# Nanobody mutations against an HTH arsR-type protein

The target is an HTH arsR-type domain-containing protein from unclassified Halobacteriales.

Target sequence: MDDHMNEEGGNGREPSSTGSSQPSGPDSTLSLDETLELLADRERRAILRHLTACSDDVTTCDDLADQLHAERARREESNPDEAAVESRLHHVHLPKLREAGLLEYDRRNKHVRYWGDSRVEDWLGEIMRREGSA

Starting nanobody, numbered sequentially: QVQLAESGGGLVQAGGSLRLSCAASGRLSDLNALGWFRQAPGKERDFVAGIDWSSGTTYYADSVKGRFTITRDNYKNTLYLQMDSLKPEDTAVYYCKGILINRVTGKRDHVWGQGTLVTVSS

Computed backbone of the complex, before any changes:
Amino acid sequence: MDDHMNEEGGNGREPSSTGSSQPSGPDSTLSLDETLELLADRERRAILRHLTACSDDVTTCDDLADQLHAERARREESNPDEAAVESRLHHVHLPKLREAGLLEYDRRNKHVRYWGDSRVEDWLGEIMRREGSA
Amino acid sequence: QVQLAESGGGLVQAGGSLRLSCAASGRLSDLNALGWFRQAPGKERDFVAGIDWSSGTTYYADSVKGRFTITRDNYKNTLYLQMDSLKPEDTAVYYCKGILINRVTGKRDHVWGQGTLVTVSS
Repeated sequence: MDDHMNEEGGNGREPSSTGSSQPSGPDSTLSLDETLELLADRERRAILRHLTACSDDVTTCDDLADQLHAERARREESNPDEAAVESRLHHVHLPKLREAGLLEYDRRNKHVRYWGDSRVEDWLGEIMRREGSA
Repeated sequence: QVQLAESGGGLVQAGGSLRLSCAASGRLSDLNALGWFRQAPGKERDFVAGIDWSSGTTYYADSVKGRFTITRDNYKNTLYLQMDSLKPEDTAVYYCKGILINRVTGKRDHVWGQGTLVTVSS
């Protein structure tokens, strides 16, 4: 006669209740779905890689364009579409990253200020590690 | 190692003003930037305004330009957000965010305050 026993799973698995005594500020402004959507684009990953490597979190649109051209060259893609790279940077990527709260930029001086997000940076790091081991 | 404490939220009528404060304390030598984000009910958290701590360069979201002003007090290590001409759509929890960059290793860290509620009634 064997009774089922519920074990008293005994340990601090309280990530969500009172495990943190910090006042509640989120570590991330983005959901997982939003994060993965942003990271699903190779050019946006190249932009974010560059932004996270800048020591003062400020760069220029020209620097970002250079990073995108280098990404295309590394993949041995044709380069007749330099204007298309610039167009996607200014009309797709920067607006999308700004809307997500990851950066701000000033049209007049073309400076880009990276604000970042902890979840995006964690997932970007994991993706880069896997791409490196291909 | 850095703590952020917000204050100044409350209830105000449309067209009114509030001033939020974000006091930074702890090891501030690594402080790279401070800024304000806000989260309205059911919405994503949005950038509001921020400042590069060393250069003093300020940034504003388009929705608040001309109405909100960031200032700082370097003696008190406090960032202020003056909010004028408030609208009901400014209702949100306002969070202070700091970016820390370790001067030796270059490691980035993010720090958040607990938030302060701003309610703008019509």

All structures and binding outcomes here are computed, and none has been tested experimentally.

## 1. I99V and H110Y

Applied to the starting nanobody, I99V and H110Y are predicted to favor binding. In CDR3, the smaller V99 still rests on target W115. Y110 keeps histidine's hydrogen bond to target E121 and also lies against that residue, which may outweigh the lost salt bridge between binder R108 and E121. Both mutations enter the baseline, the best design so far.

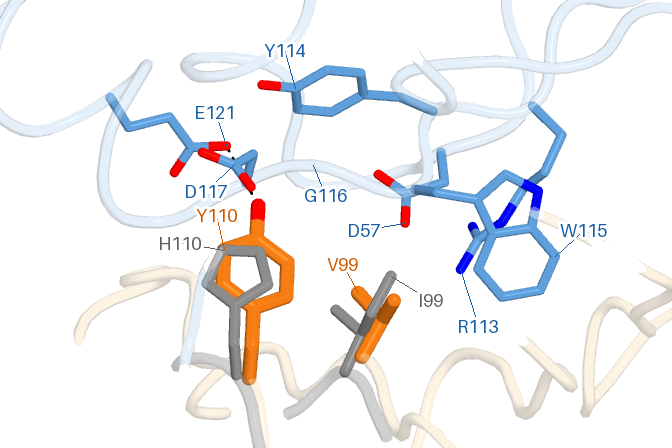
H110Y and I99V near target W115, G116 and E121, with old side chains gray, new ones orange and target residues blue. The close-ups each come from a single predicted structure, whose polar contacts are dashed; only those that persist from model to model count as bonds in the text.

## 2. G35W and V99K

With G35W and V99K, modeled binding is looser than the baseline's. In CDR1, W35 presses on target W115, which glycine only grazes. K99 trades nonpolar contact with W115 for a backbone hydrogen bond and a salt bridge to target D57, but sits near the positive target R113. Crowding or repulsion may explain why the binder shifts.

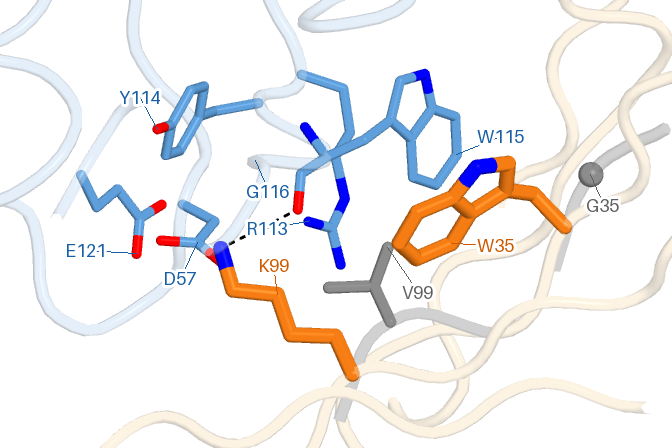
V99K and G35W near target D57, R113 and W115.

## 3. D52E and Y59E

Were the binder to take on D52E and Y59E, essentially no change in binding would be expected. Both CDR2 glutamates form salt bridges with target R113, but E59 lies near the acidic target E104. Binder N32 and D62 also lose their links to target R113 and R98, so gains and losses may cancel. The baseline stands.

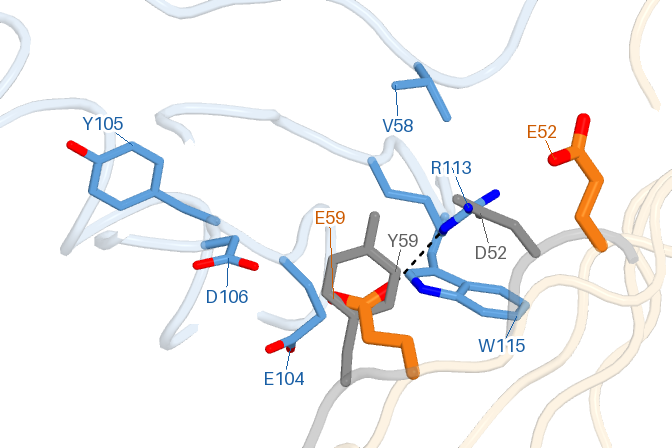
Y59E and D52E near target E104 and R113.

## 4. N32Y and Y59L

Applied to the baseline, N32Y and Y59L disfavor predicted binding. In CDR1, Y32 exchanges a hydrogen bond to target R113 for one to the backbone of target S55. L59 still meets target E104 and R113 and reaches D106, but may cover this surface less well than a flat ring.

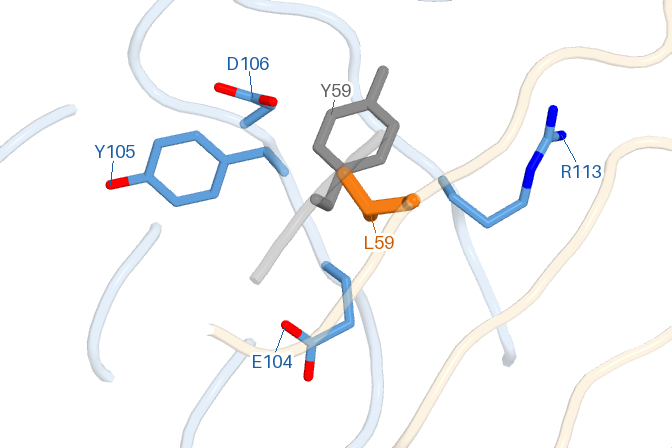
Y59L near target E104, D106 and R113.

## 5. S55G and N102S

The S55G and N102S mutant is predicted to be about indistinguishable from the baseline. Neither position, in CDR2 and CDR3 respectively, holds a lasting contact before or after, which probably explains the tolerance. The baseline is unchanged.

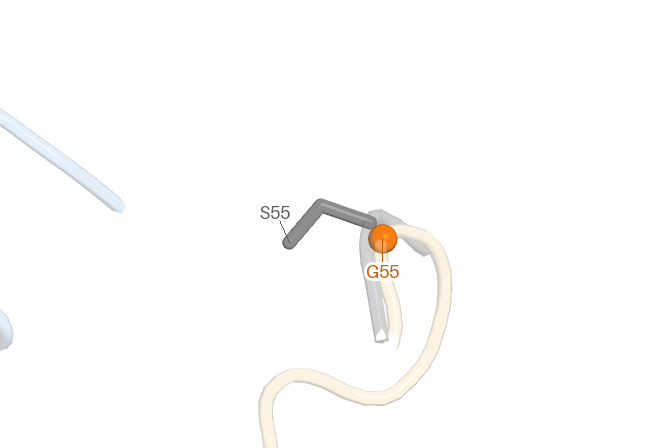
S55G, with no target residue near enough to draw.

## 6. G35E, R108P and Y110I

Adopting G35E, R108P and Y110I would bring a large predicted loss of binding. The mutant cannot be placed reliably, so its contacts are unknown. Chemically, proline cannot replace R108's salt bridge to target D57, isoleucine cannot replace Y110's hydrogen bond to target E121, and E35 would put a charge beside target W115.

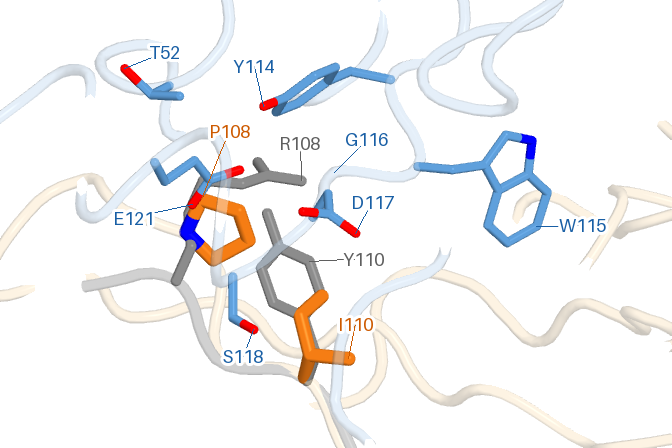
R108P and Y110I laid onto the baseline's pose, near target T52, Y114 and E121.

## 7. L34I, D52E and Y110R

Together, L34I, D52E and Y110R disfavor binding in the model. Position 34 stays marginal to the interface, while E52 touches target R113 without the former salt bridge. R110 pairs with target D57 and E121 but gives up tyrosine's contact with D117 and S118, suggesting that new charge pairs need not repay lost fit.

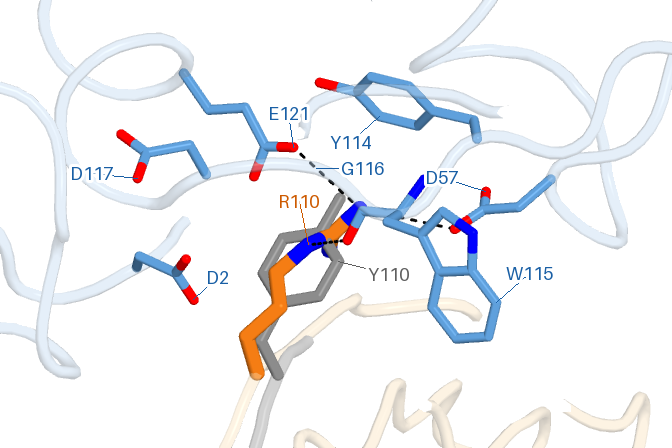
Y110R near target D57, W115 and E121.

## 8. L31S and Y110N

With L31S and Y110N, predicted binding is far looser. Position 31 has no persistent contact either way. N110 keeps the hydrogen bond to target E121 but loses the ring's packing along target G116 to S118, so that bond alone appears insufficient. Binder N32 also lets go of target R113.

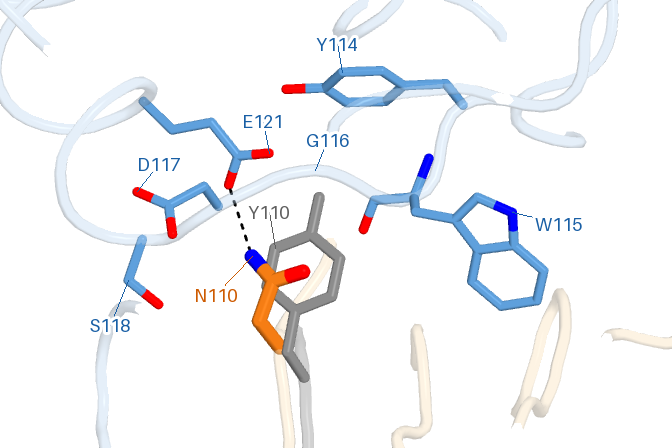
Y110N near target G116, D117, S118 and E121.

## 9. G35V, V99S and R108Q

Were the binder to take on G35V, V99S and R108Q, a large loss of binding would be expected. V35 gains contact with target W115, but polar S99 scarcely reaches it and binder F37 loses it. Q108 reduces the salt bridge with target D57 to a hydrogen bond. Poorer nonpolar cover and the missing charge may both contribute.

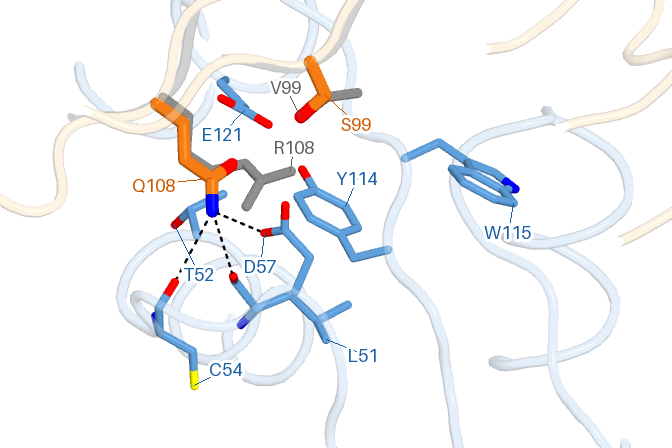
R108Q and V99S near target T52, D57 and W115, with the old binder laid onto the new pose.

## 10. N32K, S55G and N102S

Applied to the baseline, N32K, S55G and N102S favor predicted binding. The latter two again make no lasting contact and are neutral in mutant 5, which points to N32K. K32 loses the hydrogen bond to target R113 and only brushes it and D57, while the binder shifts to bring its A33 against R113. Attraction to the acidic target loop around D57 is plausible, but the contacts do not clearly explain the gain. All three mutations join the baseline.

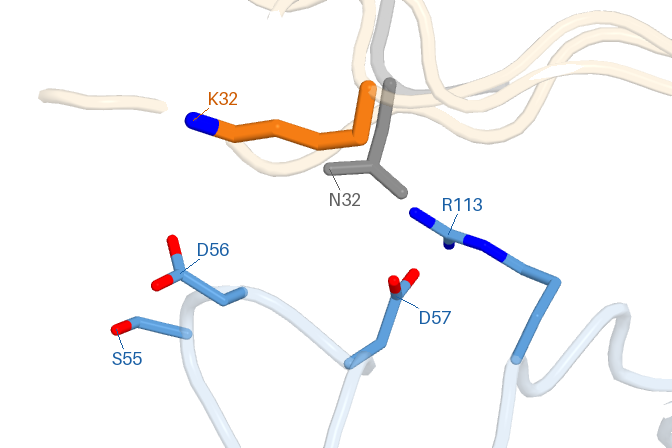
N32K near target D56, D57 and R113.

## 11. K107R and Y110H

The K107R and Y110H mutant is modeled as far looser than the new baseline. Position 107 stays off the target, and H110 retains tyrosine's partners and adds target S118. Binder R108 regains its salt bridge to target E121, while binder A33 and Y60 lose target R113 and R98. The smaller ring is a suspect, though its contacts do not explain so large a drop.

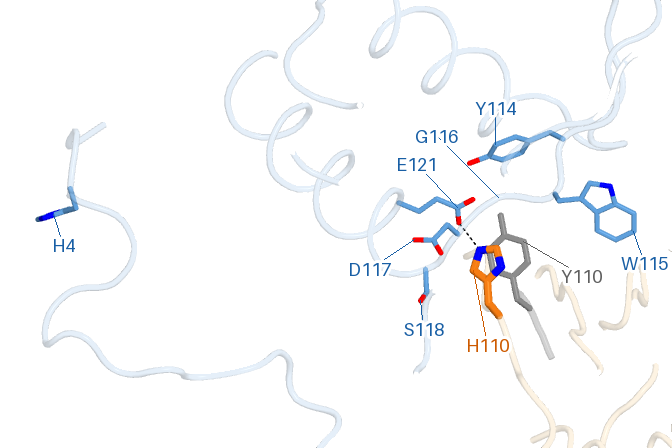
Y110H near target G116, S118 and E121.

## 12. D52S, Y59N and I101H

Taking on D52S, Y59N and I101H would sharply reduce predicted binding. S52 and N59 hydrogen-bond to target R113, replacing a salt bridge and aromatic packing that probably suit its flat, charged tip better. In CDR3, position 101 moves from target D57 to S55, and both framework links to target R98 disappear.

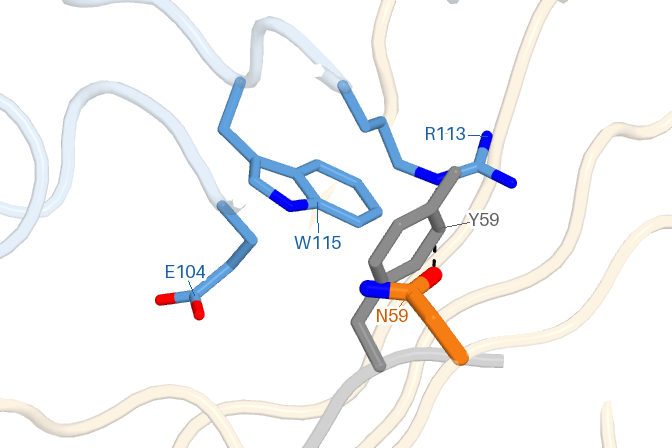
Y59N near target E104, R113 and W115.

## 13. A33G and Y59F

On the baseline, A33G and Y59F strongly disfavor computed binding. G33 lacks the methyl group that rests against target R113 and W115, whereas F59 keeps tyrosine's partners and adds target Y105. Binder D52 also loses its salt bridge to R113. A looser fit around that arginine may be responsible, though neither mutation is isolated.

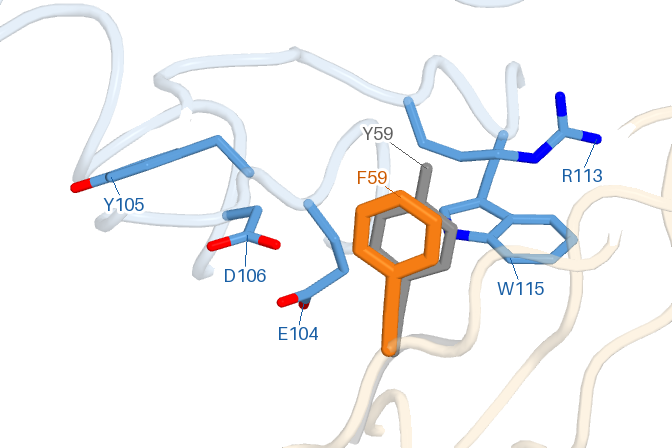
Y59F near target E104, Y105 and R113.

## 14. G35L and D109E

With G35L and D109E, binding is expected to be far looser. Position 109 makes no lasting contact either way. L35 meets target W115 while binder F37 loses it, as with valine in mutant 9, suggesting that a side chain here displaces existing packing.

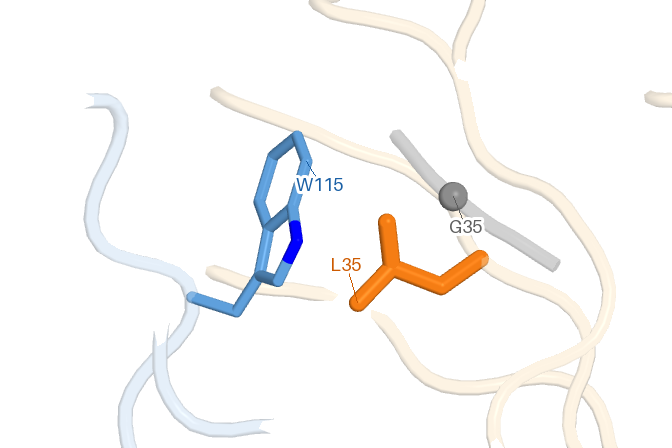
G35L beside target W115.

## 15. L34I, G50Y and I51L

Were the binder to adopt L34I, G50Y and I51L, the predicted result would be a large loss of binding. Positions 34 and 51 make little or no contact. In CDR2, Y50 reaches target R113 and W115 but may crowd out binder Y59, which loses target E104 and R113.

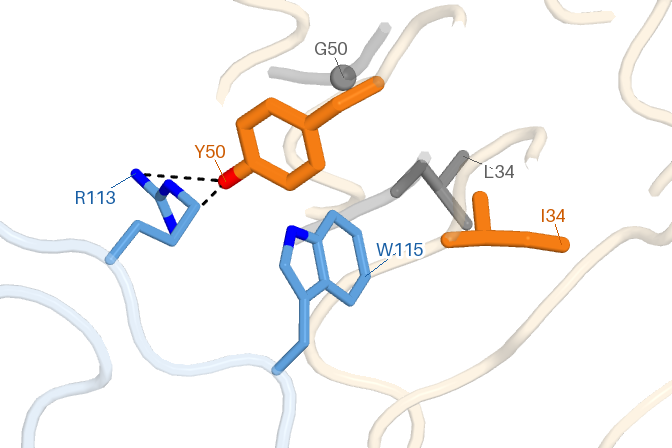
G50Y and L34I near target R113 and W115.

## 16. K32N, D109E and Y110H

Applied together, K32N, D109E and Y110H strongly disfavor modeled binding. N32 hydrogen-bonds to target R113 and the D56 backbone, H110 keeps the bond to target E121, and E109 stays clear. Binder A33 loses R113. The added bonds do not explain the result, but it fits a preference for K32 and Y110.

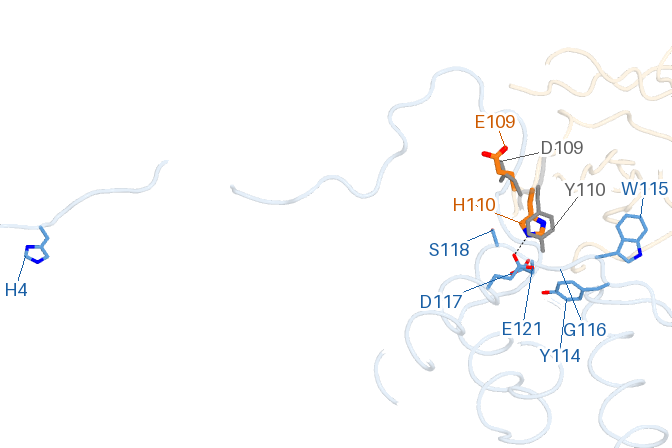
Y110H and D109E near target G116, D117 and E121.

## 17. G50D and R108H

The G50D and R108H mutant is predicted to bind about as well as the baseline, but it docks differently. D50 pairs with target R74, and H108 meets target D66, H69 and E82 instead of the site around D57 and Y114. The tie therefore says little about either mutation at the original site, and neither is kept.

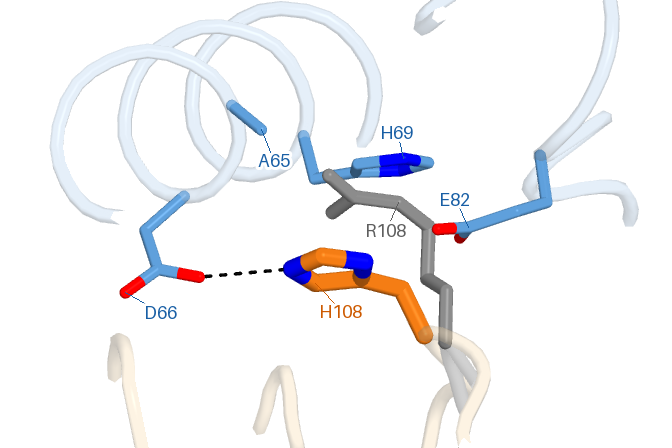
R108H near target D66, H69 and E82, with the old binder laid onto the new pose.

## Final design

The best design is mutant 10, carrying N32K, S55G, I99V, N102S and H110Y. It is predicted to bind far better than the start, with moderate confidence in the modeled interface.

Final sequence: QVQLAESGGGLVQAGGSLRLSCAASGRLSDLKALGWFRQAPGKERDFVAGIDWSGGTTYYADSVKGRFTITRDNYKNTLYLQMDSLKPEDTAVYYCKGVLISRVTGKRDYVWGQGTLVTVSS

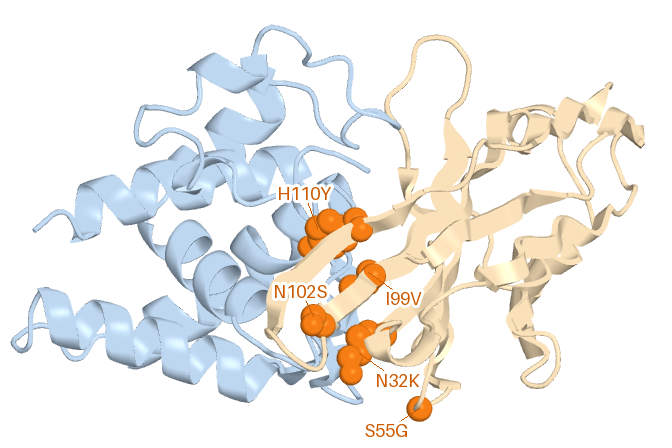
The final complex, with the target pale blue, the binder pale orange and side chains that differ from the start as orange spheres.

## What the target wants

The predictions favor nonpolar cover for target W115, supplied by binder A33, F37, F47 and V99, with K97 bonding to the neighboring target backbone. They favor an acid at binder position 52 and an aromatic ring at 59 around target R113, and arginine at 108 opposite target D57. Tyrosine appears best among the residues tried at 110, combining packing with a hydrogen bond to target E121. Lysine is preferred at 32 despite little direct contact. In the framework, binder Y60 and D62 hold target R98, and binder W112 rests on target P26 and T29, though no mutant tests these positions.

The predictions argue against replacing binder G35, adding bulk at 50, making 99 polar, or trading packing and salt bridges for hydrogen bonds alone. These cautions are inferred from mutations made in combination.